Swaps in a minibinder against urease accessory protein UreE

The target is urease accessory protein UreE from Magnetococcales, possibly a single domain of it: MILLTSFADADAPQAVLTLSLTWQERAYSRLQSRLSSGDAVILMLPHGTHLQDGDRLWSDDGRVVQVEAALESLLRVEADDPRLLLRAAYHVGNRHAPLQVGEGFLLLPEDELLAALLRQLGCRVTAVRAPFEAERGAYAGGHHHHDEDEEEGKGHTPHIHAFG

The starting minibinder has 80 residues: MEEKLEAAARDLLDSGDADRYVRSMEALSREDPAVDPALARKLAPVFTQLKKDEEASDEFIRGVVMAFLEENIEKVRAAQ

All structures and binding outcomes here are predicted by computation rather than measured.

How does Ser57Gln + Val64Tyr fare, when the binder's loop residue Ser57 grazes target Lys154 and its Val64, on helix 4, rests against target Ile42? The mutant ranks far lower than the start, which remains the current lead. It cannot be placed reliably on the target. A bulky tyrosine may not fit where valine meets the target's strand, though neither swap is tested alone.

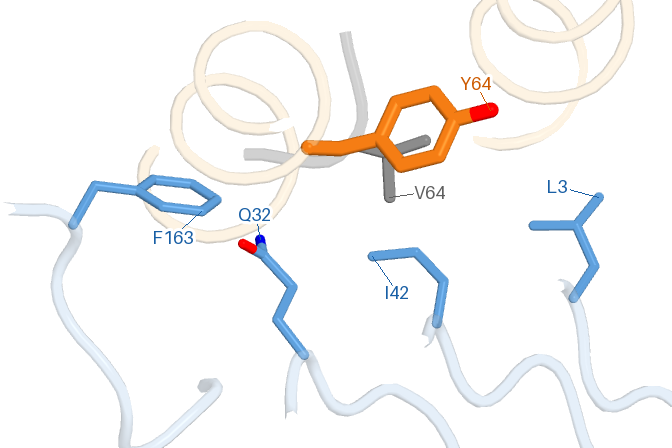
Val64Tyr is shown with target Leu3, Gln32, Ile42 and Phe163, with the old side chain gray, the new one orange and target residues blue. Dashes in these pictures mark polar contacts in a single prediction; the description keeps to bonds found in a majority of the models.

What about Glu55Ala + Val64Leu, which changes the same valine and a loop glutamate that hydrogen-bonds to target Ser29 and His47? Predicted affinity decreases sharply, and both swaps are dropped. No dependable binding arrangement emerges. Alanine cannot make those side-chain hydrogen bonds, and even leucine may be too large beside target Ile42.

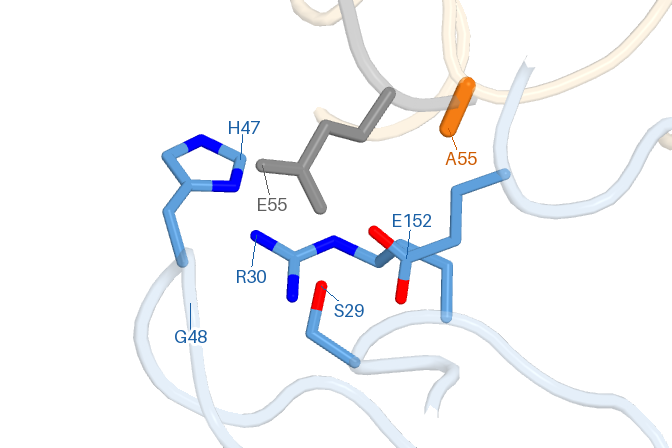
Glu55Ala is overlaid on the earlier pose, near target Ser29, Arg30 and His47.

What follows from Arg10Tyr + Lys51Arg, on helices 1 and 3, where neither original residue steadily touches the target? This mutant outperforms the start in silico and becomes the current lead. The new residues make no lasting contact either. Elsewhere, binder Leu43, Asp53 and Phe60 gain packing against target Met1, Arg30 and Ile42 respectively, while binder Phe68 loosens from Met1. Any benefit appears indirect.

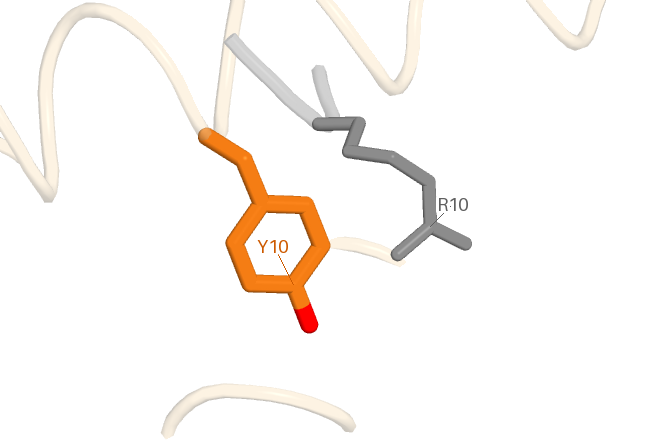
Arg10Tyr is shown with the old binder laid onto the new pose and no target residue close enough to draw.

On binder helix 3, Leu39 brushes target Met1 and Leu43 sits against it, so what does Leu39Ile + Leu43Phe do? It ranks lower than the current lead and is set aside. Phe43 still meets Met1, but Ile39 does not. Binder Glu71 loses its hold on Met1, and binder Glu70 its salt bridge to target Arg34. Reshaping this hydrophobic patch may disturb neighbouring helix 4.

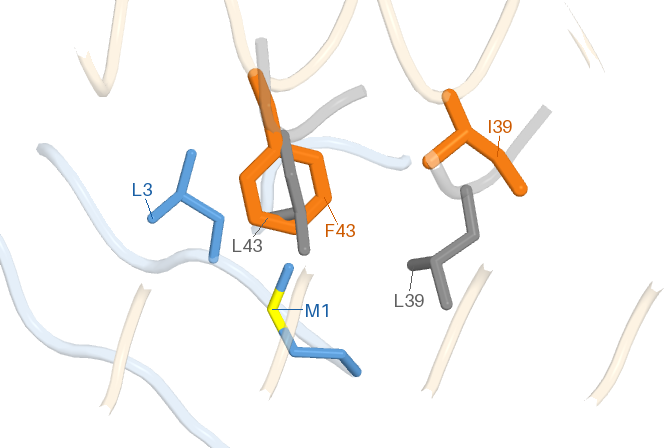
Leu43Phe and Leu39Ile are shown beside target Met1 and Leu3.

How does helix 4 take Phe60Trp + Phe68Arg + Glu70Gly, given that Phe60 lies across target Arg30, Leu31, Gln32 and Ile42, Phe68 skims target Met1, and Glu70 pairs with target Arg34? The combination is predicted to be severely damaging, so the current lead stands. The mutant's placement is uncertain. Tryptophan could crowd the strands, while glycine removes a charge and tends to weaken helices.

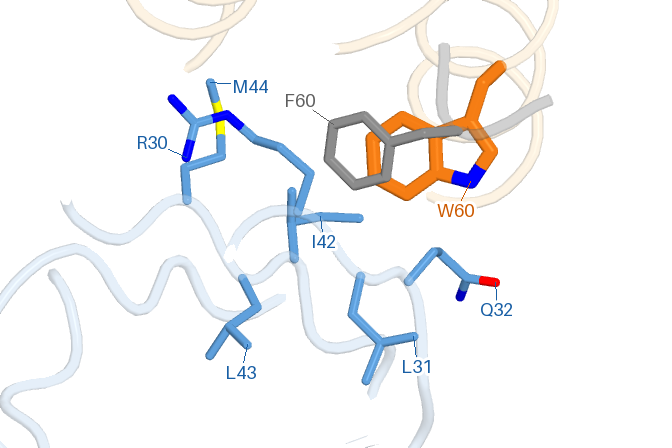
Phe60Trp is overlaid on the earlier pose among target Arg30, Leu31, Gln32 and Ile42.

What if the same phenylalanines change in Phe60Tyr + Phe68Tyr + Glu71Leu, along with a glutamate that lies against target Met1 and hydrogen-bonds to its backbone? The mutant underperforms heavily in silico and is discarded. No trustworthy complex is modelled. Leucine cannot supply that hydrogen bond, and the tyrosine hydroxyls may be costly to bury, but these effects cannot be separated.

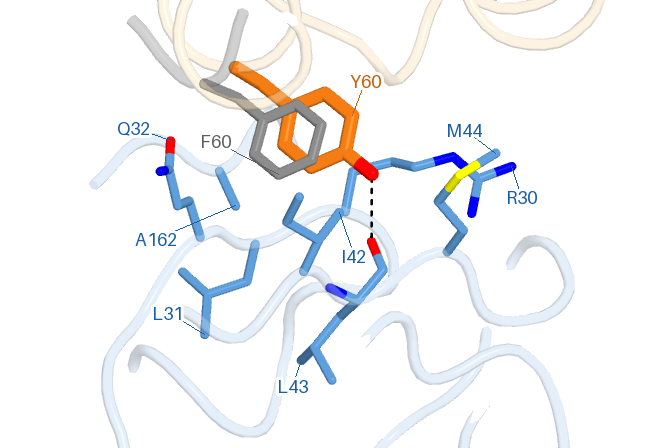
Phe60Tyr is shown with target Arg30, Leu31, Gln32, Ile42 and Met44.

Binder Lys42, on helix 3, bonds to the target's Met1 backbone, touches its Leu3 and pairs with its Asp60, while binder loop residue Glu54 has no steady partner. What happens when both change alongside the Met1-bound Glu71, in Lys42Phe + Glu54Gln + Glu71Asp? Predicted affinity decreases steeply, leaving the current lead in place. The new contacts are unresolved. Phenylalanine offers neither of lysine's polar interactions, and the shorter aspartate may fail to reach target Met1.

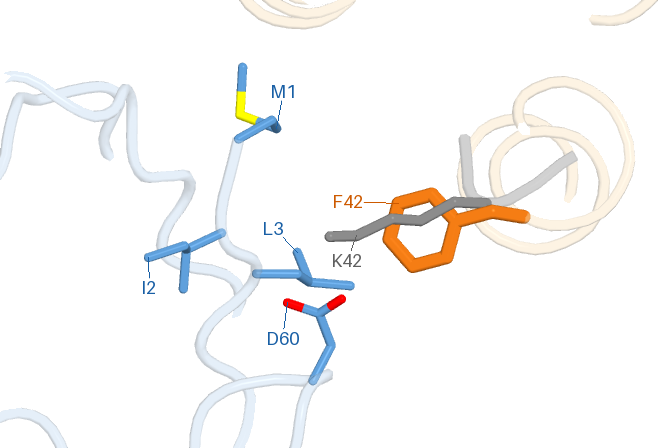
Lys42Phe is shown with target Met1, Ile2, Leu3 and Asp60.

In the binder's loop, Glu55 hydrogen-bonds to target Ser29 and His47 and Ser57 now has no regular contact, so how does Glu55Asp + Ser57Gly compare? It ranks higher, and both swaps are carried forward. Asp55 keeps the His47 bond, gives up Ser29, and adds packing and a salt bridge with target Arg30. The shorter acid may place its charge better. Gly57 has no steady partner but could help the loop turn.

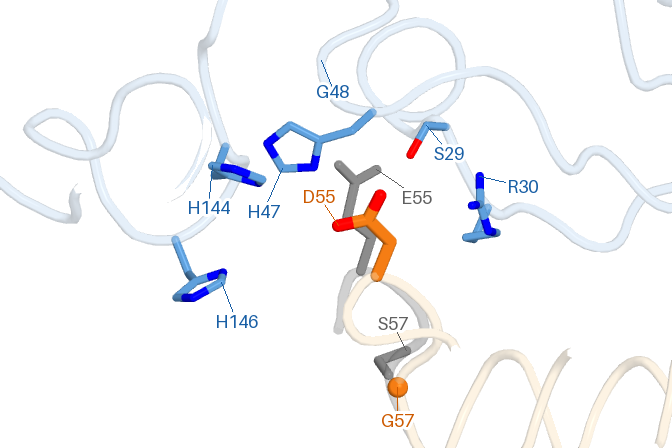
Glu55Asp and Ser57Gly are shown near target Ser29, Arg30 and His47.

What comes of Ser24Thr + Ala34Gly + Pro37Val, in helix 2, a loop and helix 3, all at positions without stable target contact? Predicted affinity increases, making this the current lead. The new residues also stay off the target, but the binder shifts. Its Val46 takes over target Met44 from its Gln49 and Leu50, and its Asp55 trades the salt bridge with target Arg30 for a hydrogen bond to target Ser29. Altered backbone flexibility might allow this, though the contacts do not explain the gain.

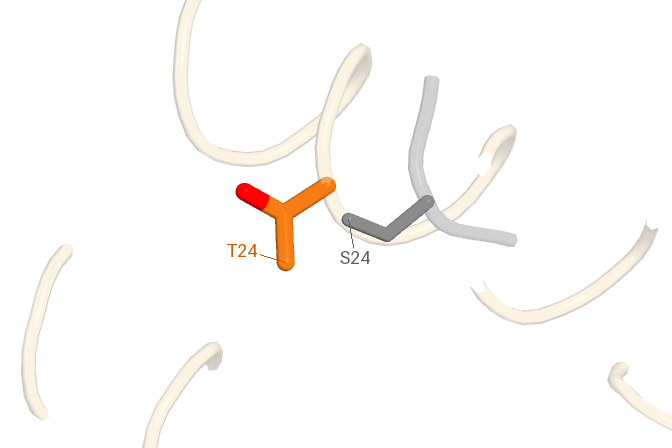
Ser24Thr is shown with no target residue near enough to draw.

Where does Glu54Met + Glu70Tyr + Glu71Leu land, replacing a free loop glutamate and the two that engage target Arg34 and Met1? It ranks far lower than the current lead and is not kept. Met54 and Tyr70 find no steady partner, and Leu71 touches Met1 without a hydrogen bond. Binder Leu39 and Leu43 also leave Met1. The lost interactions probably outweigh new packing elsewhere, including on target Met44.

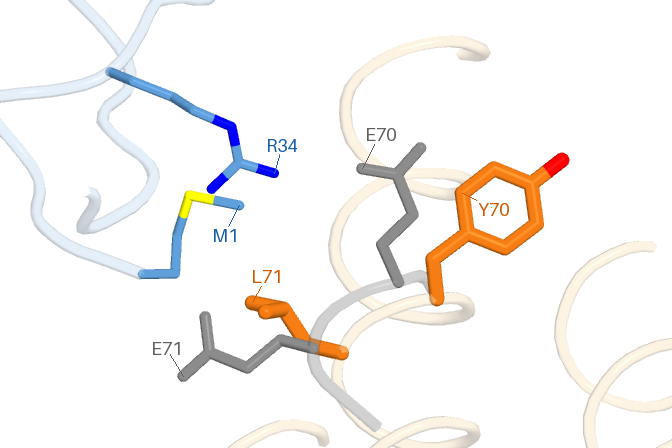
Glu71Leu and Glu70Tyr are shown with target Met1 and Arg34.

With binder Leu50 on helix 3 only grazing target Met44, and binder Glu71 bonded to target Met1, what does Leu50Ser + Glu71His bring? The pair is predicted to be highly damaging and is dropped. Ser50 makes no lasting contact, His71 scarcely reaches Met1, and binder Lys42 loses its own bond to that backbone. Glu71 may help hold the target's N-terminus in position, although serine could also weaken helix 3.

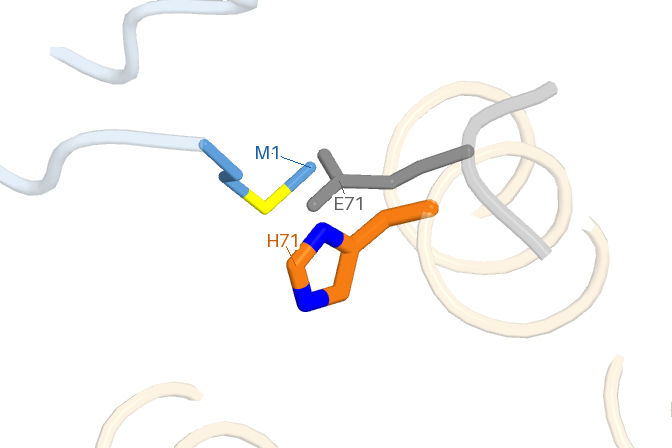
Glu71His is shown beside target Met1.

How does Leu43Phe + Asp58Gly perform, when Leu43 leans on target Met1 and Asp58, on helix 4, has no stable contact? It underperforms the current lead by a wide margin in silico and is set aside. Neither new residue holds the target, and binder Leu39 leaves Met1 as binder Phe68 moves onto it. Both mutants carrying Phe43 rank lower, suggesting that leucine fits better, though glycine may add its own cost here.

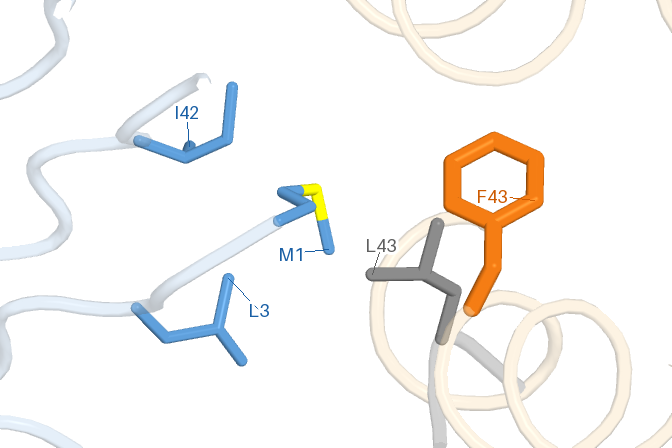
Leu43Phe is shown with target Met1, Leu3 and Ile42.

What is the effect of Asp55Leu + Phe60Glu, replacing the loop's link to target Ser29, Arg30 and His47 and the ring spanning the target's strands? Predicted affinity decreases greatly, and the current lead stays. In a shifted pose, Leu55 touches only His47, without hydrogen bonds, and Glu60 only Arg30. The salt bridge to target Arg34 also goes. Each site probably receives unsuitable chemistry: a hydrocarbon among polar partners, and a charge on a partly hydrophobic surface.

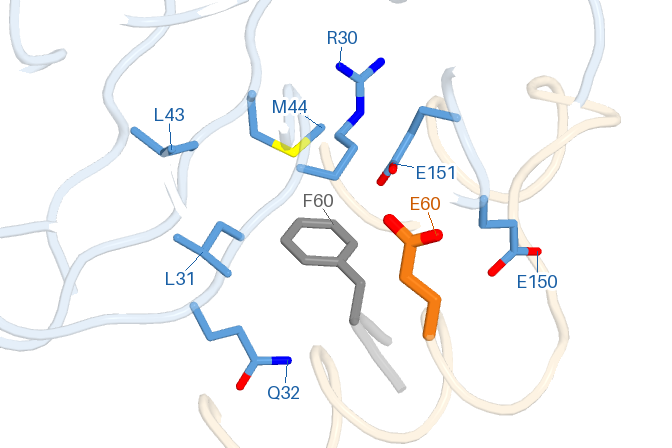
Phe60Glu is shown with target Arg30, Leu31, Gln32 and Met44.

What about Asp58Pro + Asn72Gln, at two helix 4 positions lacking steady target partners? The pair is predicted to be tolerated, ranking about level with the current lead, which is retained. Pro58 brushes target His161, and Gln72 stays free. The binder shifts so that its Gln49 and Phe60 replace its Val46 on target Met44. Proline is often accepted near the start of a helix, which may apply here.

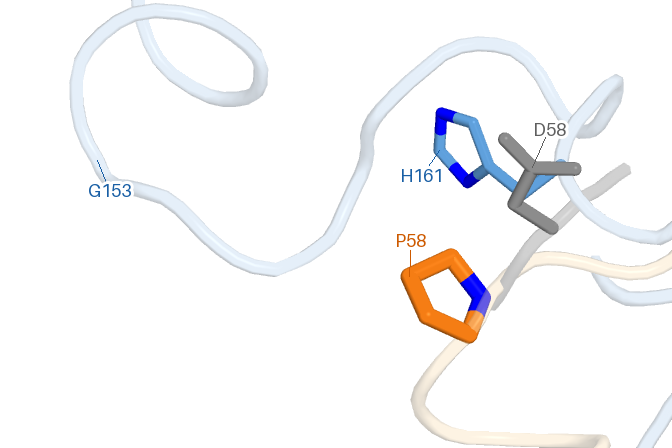
Asp58Pro is shown near target Gly153 and His161.

How does Leu39Arg + Glu59Gln + Phe68Tyr fare, given that Leu39 rests on target Met1, Phe68 skims it, and Glu59 on helix 4 has no regular contact? The mutant ranks much lower and is not adopted. Tyr68 settles against Met1, Arg39 hardly reaches it, and Gln59 stays free. As the pose shifts, binder Leu43, Ala67 and Glu70 lose target Met1, Gln32 and Arg34 respectively. Arginine's charge may disrupt the hydrophobic cluster around Met1.

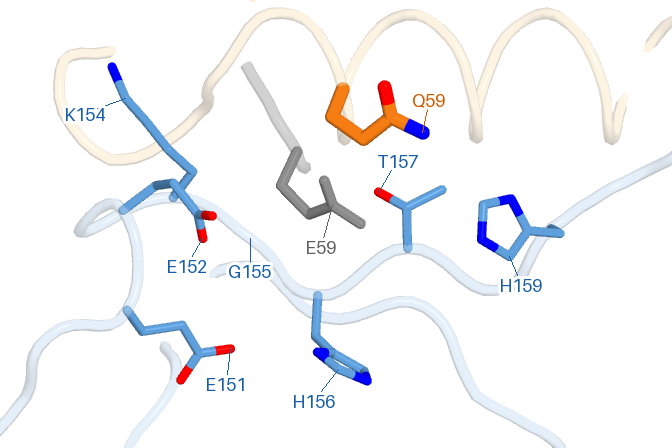
Glu59Gln is shown near target Glu151, Glu152, Lys154 and His156.

The best design carries Arg10Tyr + Ser24Thr + Ala34Gly + Pro37Val + Lys51Arg + Glu55Asp + Ser57Gly. It ranks far higher than the start, with a confidently predicted interface. Its sequence is: MEEKLEAAAYDLLDSGDADRYVRTMEALSREDPGVDVALARKLAPVFTQLRKDEDAGDEFIRGVVMAFLEENIEKVRAAQ

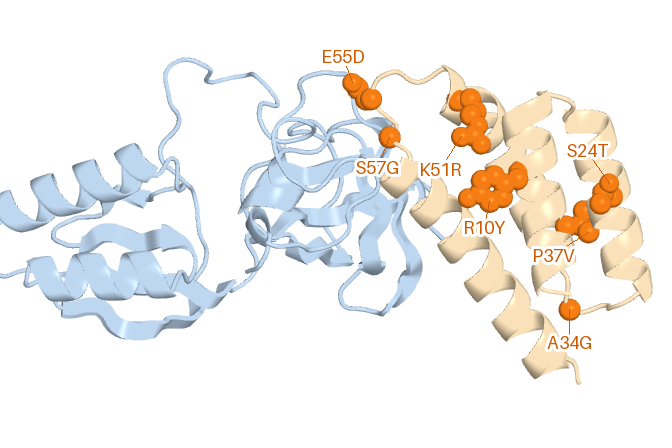
The final complex is shown with the target pale blue, the binder pale orange and side chains that differ from the start as orange spheres.

The predictions favor a binder that surrounds target Met1 with aliphatic Leu39 and Leu43 and bonds to its backbone through Lys42 and Glu71, with the lysine also pairing with target Asp60. Along the strands, they favor binder Phe60 across target Arg30 to Gln32 and Ile42, compact Val64 on target Ile42, Val46 on target Leu3 and Met44, and acidic Glu70 opposite target Arg34. In the loop, they favor short acids, with binder Asp53 pairing with target Arg30 and binder Asp55 bonding to target Ser29 and His47.

They disfavor mutants that enlarge binder positions 43 or 64, put a charge at 39, replace Phe60, or remove the polar contacts at 42, 55, 70 or 71. Because the swaps come in groups, these preferences are inferences. The predicted gains all preserve this chemistry while adjusting the loop or positions away from the interface.